A binder that meets an exposed protein strand has a chemical problem to solve. The backbone amides and carbonyls along that edge already have water as a partner, so the binder must replace those hydrogen bonds while also suiting the oily and charged side chains around them. Here the edge belongs to a leucine-rich repeat protein from an unclassified Apibacter, possibly a single domain of it, and the design is an 85-residue minibinder. Every structure and outcome described here is computed, not measured.

Target sequence: TPFNGNVILPPNLKEIPNLMFSQFTGSVTLPAALETIEHKAFLLAKIDKLDFSSTPNLNTIKDRAFEALEITSNNNTLDFSKNLKLTSFIPN

Starting binder: MKSLKIKFASKKRKEIIELLIEEEDGRYKITIYAKLPVTLYIDKDGKFEYSGKSREDLKLLEDVKEELSLFLRAVFGKFEVVELQ

Co-folded model of the target and the binder:
């Protein structure tokens, strides 16, 4: 599958909708305002680079958002170490 | 699926935790890398067993169970980390 370039989402977008990047091949520049990744948003995607360090407000990842996802760089790693709001609603 | 690594910060443990998810023998093997690794196996019904039995291993699993559930649901769908034995 040919590389489809980098999709740059609007920086004020708070949500990546259901199936938006299903089967997409390429890179995605995530919106800085991102709060939610919906169900199956990256289903079967092959993503060159997906940087969550620039989305500090991410607080919700729905079921199967990353089902069958492949990250072709960064040693097939999804790094949420800077996303401290993902569990802010979980009791201590 | 191929192997997948997920990294997250654990507030309870004050450290970065790494999950390695691999398919093995019709099950999914999840290795939790902290200061000492713990291995879980998850079958197709969402039930699992683990290799560690120390008090430290059990505390690790309890401390990260919510994050583990979050990320495993993101990859596999409906799934909860239930009682660890």
């Amino acid at each position: 599958t040919p590389f489809n370039g980098n999709v740059i989402l609007p920086p004020n977008l708070k949500e990546i909708p259901n199936l938006m990047f299903s089967q997409f091949t390429g890179s995605v520049t995530l919106p800085a305002a991102l709060e939610t990744i919906e169900h199956k948003a990256f289903l079967l995607a092959k993503i060159d680079k997906l940087d969550f360090s620039s989305t500090p407000n991410l607080n919700t990842i729905k079921d199967r958002a990353f089902e069958a996802l492949e990250i072709t760089s960064n040693n097939n790693t999804l790094d949420f170490s800077k996303n401290l709001k993902l569990t802010s609603f979980i009791p201590n | 699926m191929k192997s997948l690594k997920i990294k997250f910060a654990s507030k309870k443990r004050k450290e970065i935790i790494e999950l390695l998810i691999e398919e093995e023998d019709g099950r999914y093997k999840i290795t939790i890398y902290a200061k000492l690794p713990v291995t879980l196996y998850i079958d197709k019904d969402g039930k699992f067993e683990y290799s560690g039995k120390s008090r430290e291993d059990l505390k690790l699993l309890e401390d990260v169970k919510e994050e583990l559930s979050l990320f495993l649901r993101a990859v596999f769908g409906k799934f909860e980390v239930v009682e660890l034995q």

In the starting model, the binder's first strand pairs with the target's backbone at N76, L78 and F80. The binder's helix lies alongside, with its F71 against target F80 and L86, and its R73 and A74 hydrogen-bonded to the target loop from R64 to F66. Binder K2, K7 and R73 form salt bridges with target E70, D79 and D63, respectively. Each trial mutates the current lead, the best design so far, and is compared with it.

Trial 1 combines S3P and K5R in the first strand with S69T in the helix, and it ranks better than the start. Proline keeps the backbone hydrogen bond to target N76, arginine adds contact with target N75, and binder I6 now reaches target L78. T69, like the serine, has no lasting contact. A stiffer strand or a longer reach could explain the gain, but no single mutation can take the credit. All three are carried forward.

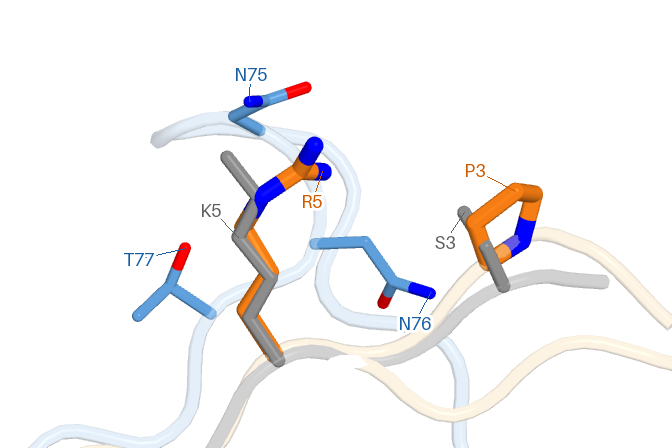
K5R and S3P beside target N75, N76 and T77, with old side chains in gray, new ones in orange and target residues in blue. Dashes in these pictures mark polar contacts in a single prediction; the text counts only contacts that most of the models share.

Trial 2, L4F with K78Q, ranks about level with the current lead. The phenyl ring keeps leucine's contacts with target N76 and L78 and extends to L69, while binder I6 loses L78. Binder position 78, in a loop, only grazes target D63 either way. There seems to be room for a ring at position 4, but the lead stays unchanged.

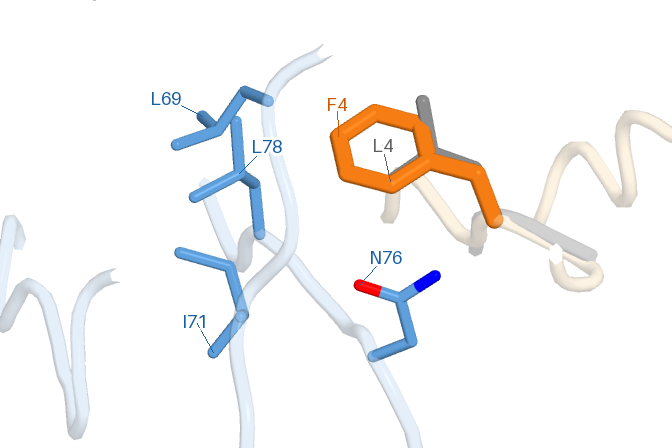
L4F among target L69, I71, N76 and L78.

In trial 3, the helix mutations E66M, L70Q and V75L are predicted to be tolerated, with no gain. M66 settles against target F89 and L75 against target F66, while the polar Q70 gives up most of leucine's contact with target L86. Hydrophobic gains and losses may simply cancel.

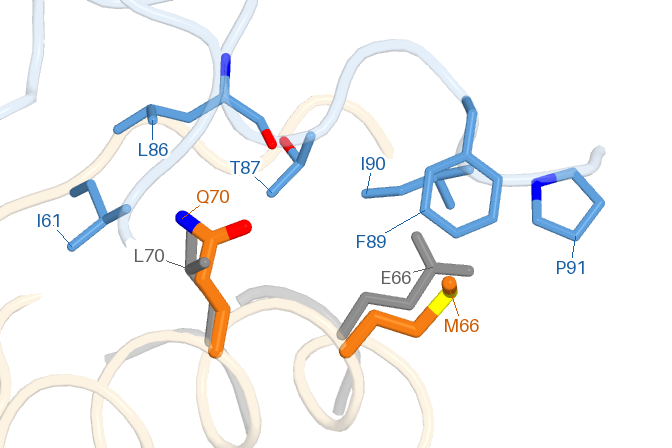
L70Q and E66M with target I61, L86, T87 and F89.

L4K, K7H and R73F make up trial 4, which the calculation disfavors. K4 hydrogen-bonds to the backbone of target L69 but leaves L78. H7 and F73 keep their backbone hydrogen bonds, yet the salt bridges to target D79 and D63 disappear, as expected of a mostly neutral histidine and an uncharged ring. Any of these losses could contribute.

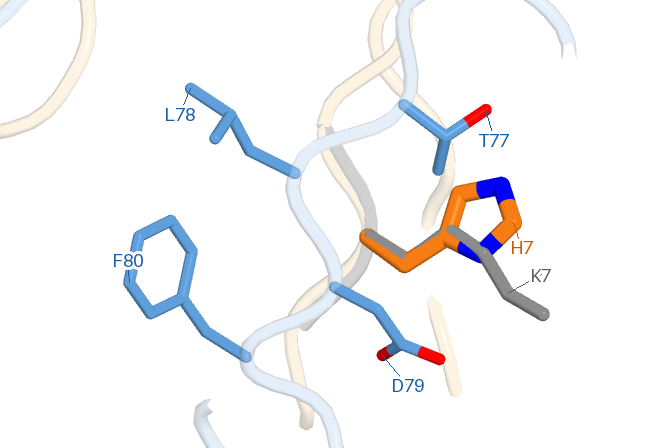
K7H next to target T77, L78, D79 and F80.

Trial 5 brings K2Q, R5M and A74N, and it scores below the current lead. Q2, in the binder's opening loop, cannot form lysine's salt bridge with target E70. M5 loses target N75, and the bridge from binder K7 to D79 also goes. In the helix, N74 reaches target I61, but its backbone bonds shift from target R64, A65 and F66 to F66 and E67, suggesting that the larger side chain displaces the helix.

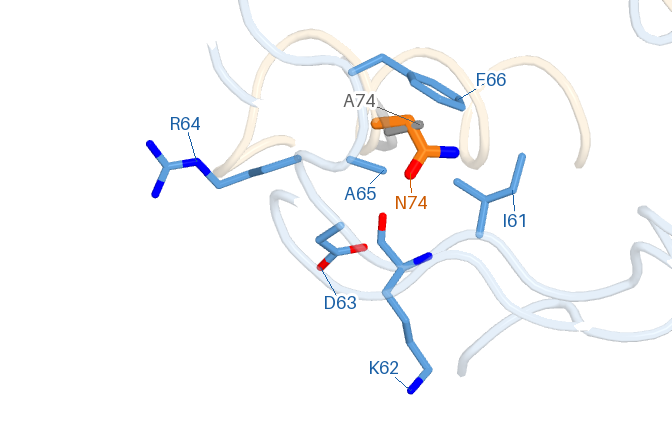
A74N beside the target loop from I61 to F66.

For trial 6, the mutations are K2H, F71L and A74V, and together they are predicted to diminish binding. The salt bridge to target E70 is again missing. L71 still meets target F80 but no longer L86, which binder L70 also loses. V74 preserves alanine's backbone bonds and adds target I61, so the lost charge pair and thinner hydrophobic cover are the more visible suspects.

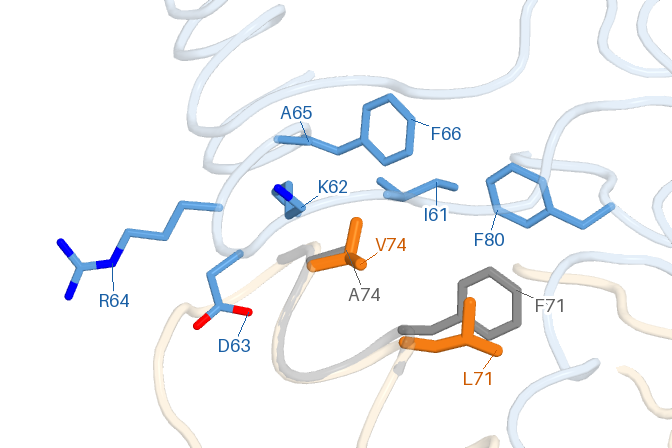
A74V and F71L with target I61 through F66 and F80.

Trial 7 pairs L4N with R5T in the first strand and ranks worse. The small, polar N4 loses target L78 and only brushes L69 and N76. T5 maintains the strand pairing but falls short of target N75. Binder K7 loses its salt bridge and L70 its contact with target L86, and new contacts around target T87 and I90 apparently do not compensate.

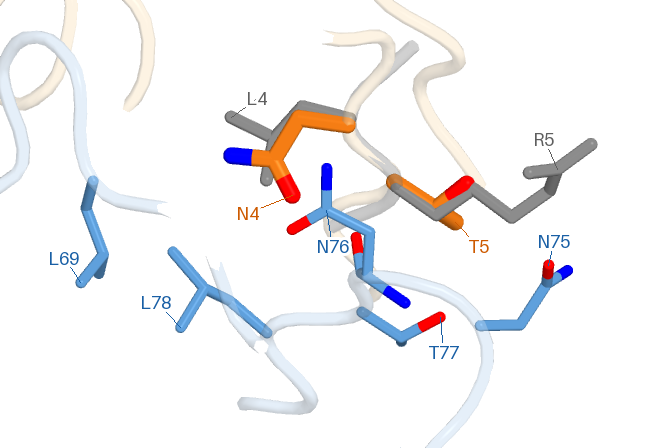
R5T and L4N near target L69 and N75 through L78.

R5K and L36E, in trial 8, leave the predicted binding about where it was. Lysine keeps the backbone pairing and the contact with target T77, though N75 and the bridge from binder K7 to D79 are lost. Binder loop position 36 stays clear of the target. This reversal suggests that arginine alone does not account for the gain in trial 1.

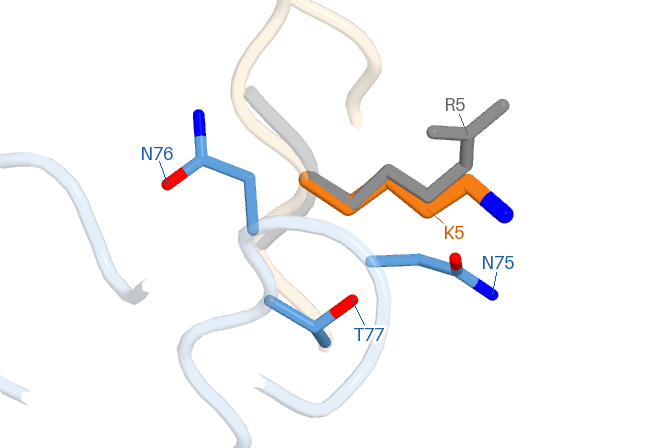
R5K alongside target N75, N76 and T77.

Trial 9 introduces K7R, F8V and F76Q, a set predicted to be damaging. R7 reproduces lysine's contacts, including the salt bridge to target D79. Strand position 8 and helix position 76 hardly meet the target before or after. Elsewhere, binder L70 and F71 both lose target L86, and I6 loses L78. The missing phenylalanines may have supported the binder's own fold, holding strand and helix in place.

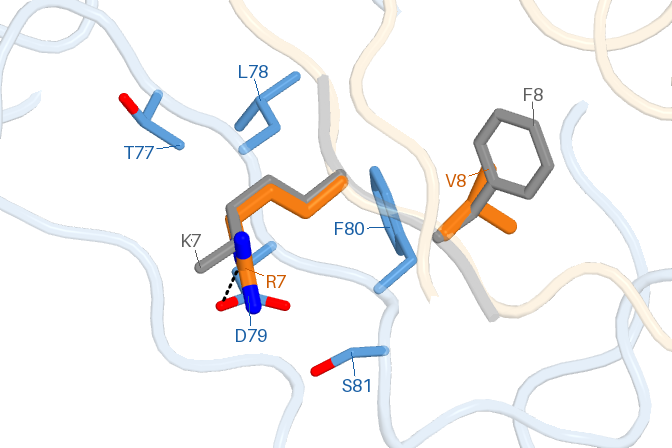
K7R and F8V along target T77 through S81.

With E67I and L70M in the helix, trial 10 scores about the same as the current lead. I67 adds target L86 to its contact with T87, and M70 adds target I61, but binder F71 loses L86. The extra hydrophobic side chain seems mainly to redistribute contact around a leucine that was already covered.

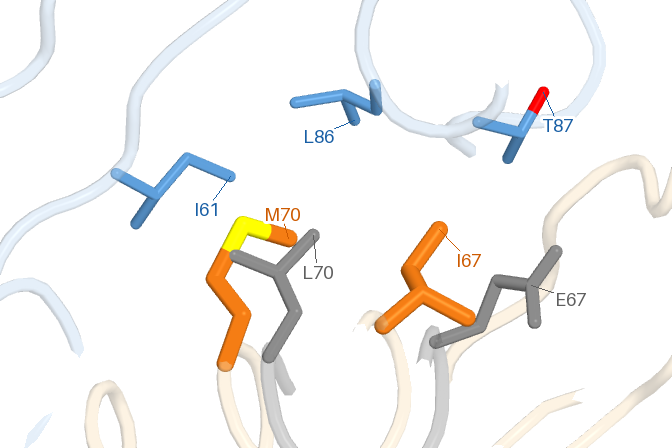
L70M and E67I with target I61, L86 and T87.

Trial 11 combines L4G, A9I and F71V, and it ranks far worse. Glycine has no side chain to cover target L78, and V71 retains only a glancing contact with target F80 and none with L86. On the first strand, I9 trades target S81 for L84. Binder M1 moves in against target N76 and L78, and the salt bridge to D79 is lost. Removing hydrophobic bulk from both strand and helix is a plausible cause, along with glycine's flexibility.

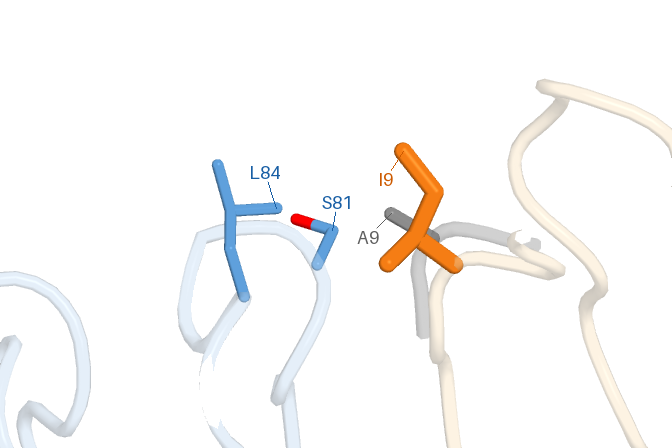
A9I near target S81 and L84.

The calculation is next given L4F and F8H, in trial 12, and it disfavors the pair. F4 contacts target N76 and L78 as leucine does, H8 remains at the fringe of target F80 and S81, and binder I6 loses L78, as it did in trial 2. These contacts explain little. Since L4F belonged to a neutral pair in that trial, suspicion falls on replacing F8, as also happened in trial 9.

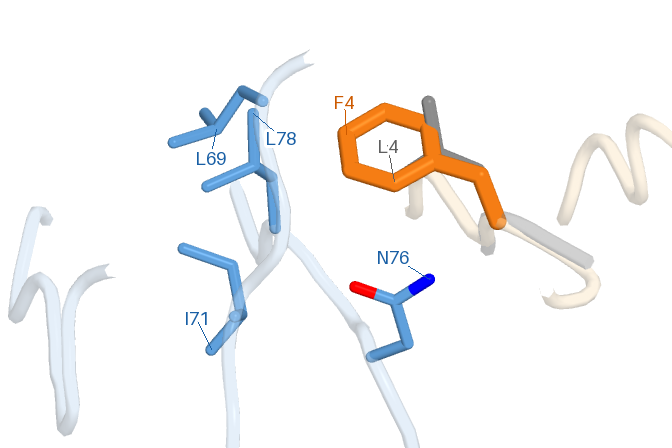
L4F with target L69, I71, N76 and L78 around it.

Trial 13, A9N plus F76E, is predicted to be tolerated without improving on the lead. N9 keeps target S81 and adds L84, while binder I6 and L70 lose target L78 and L86. E76 only skims target R64. Binder position 76 can apparently do without its ring, which further implicates F8V in trial 9.

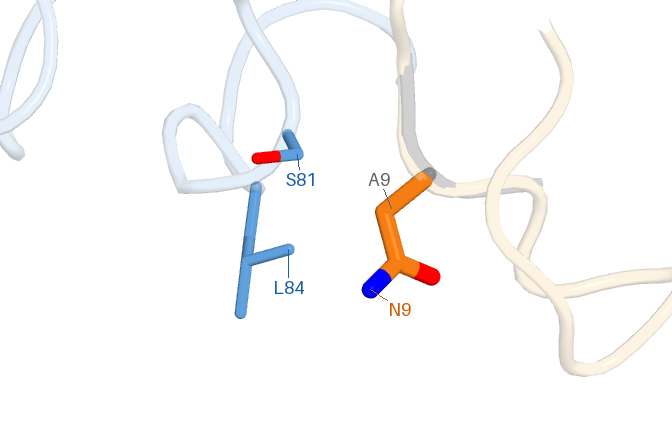
A9N beside target S81 and L84.

L4R and F71Y together rank about even with the current lead in trial 14. R4 exchanges contact with target N76 and L78 for a hydrogen bond to the backbone of target F66. Y71 still spans target F80 and L86, and binder K11 gains hydrogen bonds to the target backbone at T87 and I90. Position 4 evidently need not be hydrophobic, at least when other contacts form and position 71 stays aromatic.

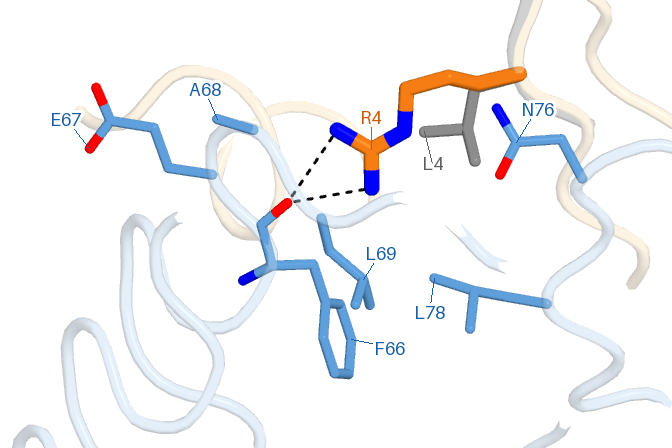
L4R near target F66 through L69, N76 and L78.

In trial 15, R5H, K11T and E66D bring no clear change in predicted binding. H5 preserves the strand pairing and adds a hydrogen bond to target N75. In the following loop, T11 drops lysine's faint contact with target L84, while helix residue D66 meets target I90. The salt bridge to D79 is absent here, as in trial 8, so it does not appear essential.

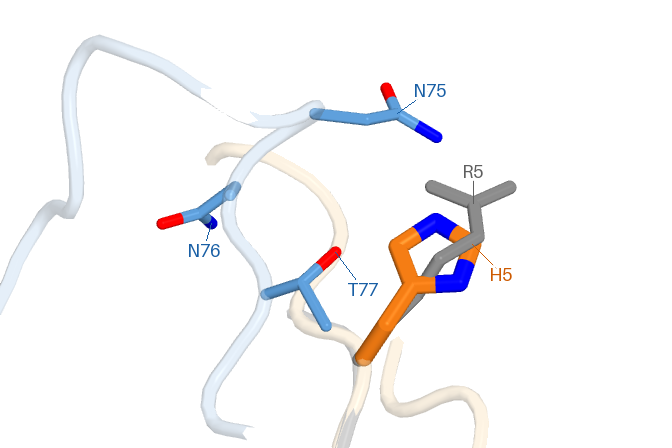
R5H next to target N75, N76 and T77.

Trial 16 makes the loop mutations F48V and Y50A, which are predicted to boost binding. Neither position has a persistent contact with the target before or after, and the only shift at the interface is that binder I6 loses target L78. The contacts do not explain the gain, though smaller side chains might let the binder settle differently. Both mutations join the current lead.

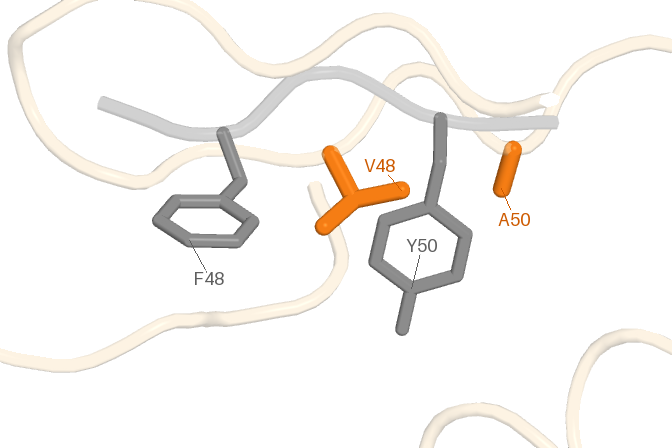
F48V and Y50A, with the old binder laid onto the new pose and no target residue close enough to draw.

E24I, D43T and K65R follow in trial 17, and the design scores level with the current lead. They sit in the binder's second strand, fourth strand and helix, respectively, all away from the target. The interface is unchanged, and none is kept.

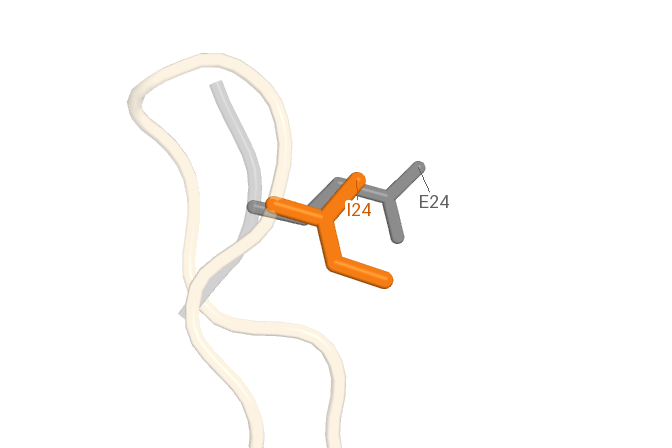
E24I, with no target residue near enough to be shown.

Trial 18 tests P3S, E67L and G77E, and the calculation disfavors the combination. S3 keeps the backbone bond to target N76, and L67 moves from target T87 to L86. E77, in the loop after the helix, leans on target R64 but brings its negative charge close to target E67. The salt bridges to target E70 and D79 both vanish. Repulsion, lost charge pairs and the loss of a flexible glycine could each play a part.

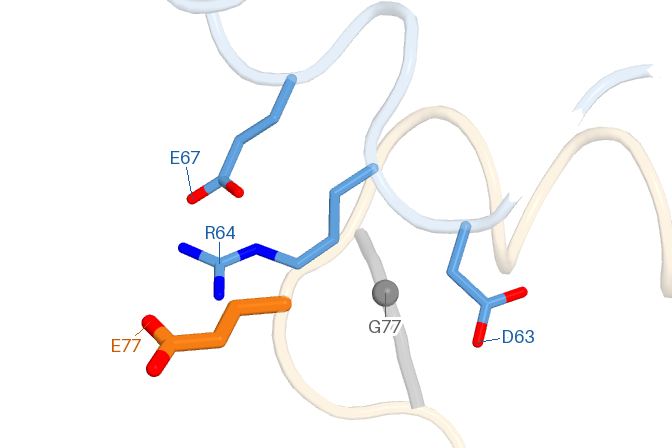
G77E among target D63, R64 and E67.

Trial 19, D43T with R73V, ranks worse. T43 remains away from the target. V73 still touches target D63 and bonds to the backbone of R64, but it cannot form the salt bridge, and binder I6 regaining target L78 does not make up for it. Because D43T was part of the neutral set in trial 17, R73V is the likely cause, in keeping with the result for R73F in trial 4.

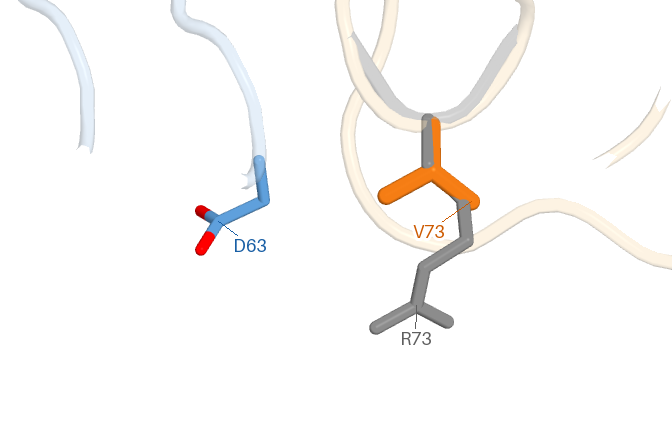
R73V beside target D63.

The best design overall is the one from trial 16, carrying S3P, K5R, F48V, Y50A and S69T. It ranks better than the start, and its interface is predicted with confidence.

Final binder: MKPLRIKFASKKRKEIIELLIEEEDGRYKITIYAKLPVTLYIDKDGKVEASGKSREDLKLLEDVKEELTLFLRAVFGKFEVVELQ

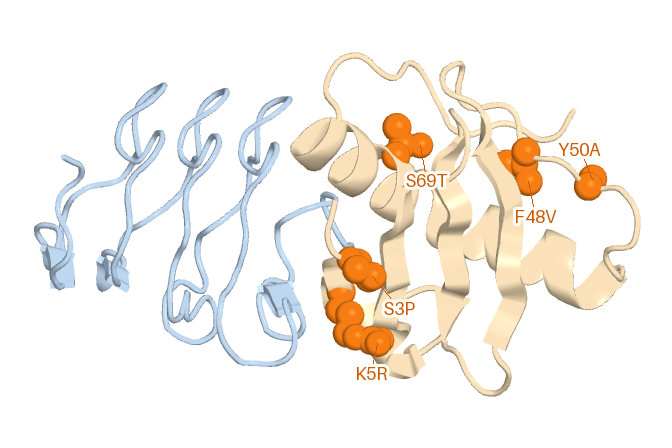
The whole final complex, with the target in pale blue, the binder in pale orange and the side chains that differ from the start as orange spheres.

For this target, the predictions favor a binder strand paired with N76, L78 and F80 through binder positions 3, 5 and 7, backed by a helix that covers target F80 and L86 and bonds to the loop from R64 to F66. Binder position 71 does best with an aromatic ring, phenylalanine or tyrosine. Position 4 suits leucine and can accommodate phenylalanine or arginine, while designs with glycine, asparagine or lysine there rank worse. Position 5 accepts arginine, lysine or histidine.

The calculations also favor positive charges opposite the target's acids, most clearly binder R73 against target D63. Binder K2 against target E70 looks worth keeping, and the bridge from K7 to D79 seems more negotiable. Keep alanine at binder position 74 and phenylalanine at 8, and be wary of an acid at 77, near target E67, bearing in mind that each of these lessons comes from mutations made in groups. Extra hydrophobic contact from binder positions 66, 67, 70 and 75 brings no predicted gain, whereas smaller side chains at 48 and 50, away from the interface, are favored as a pair.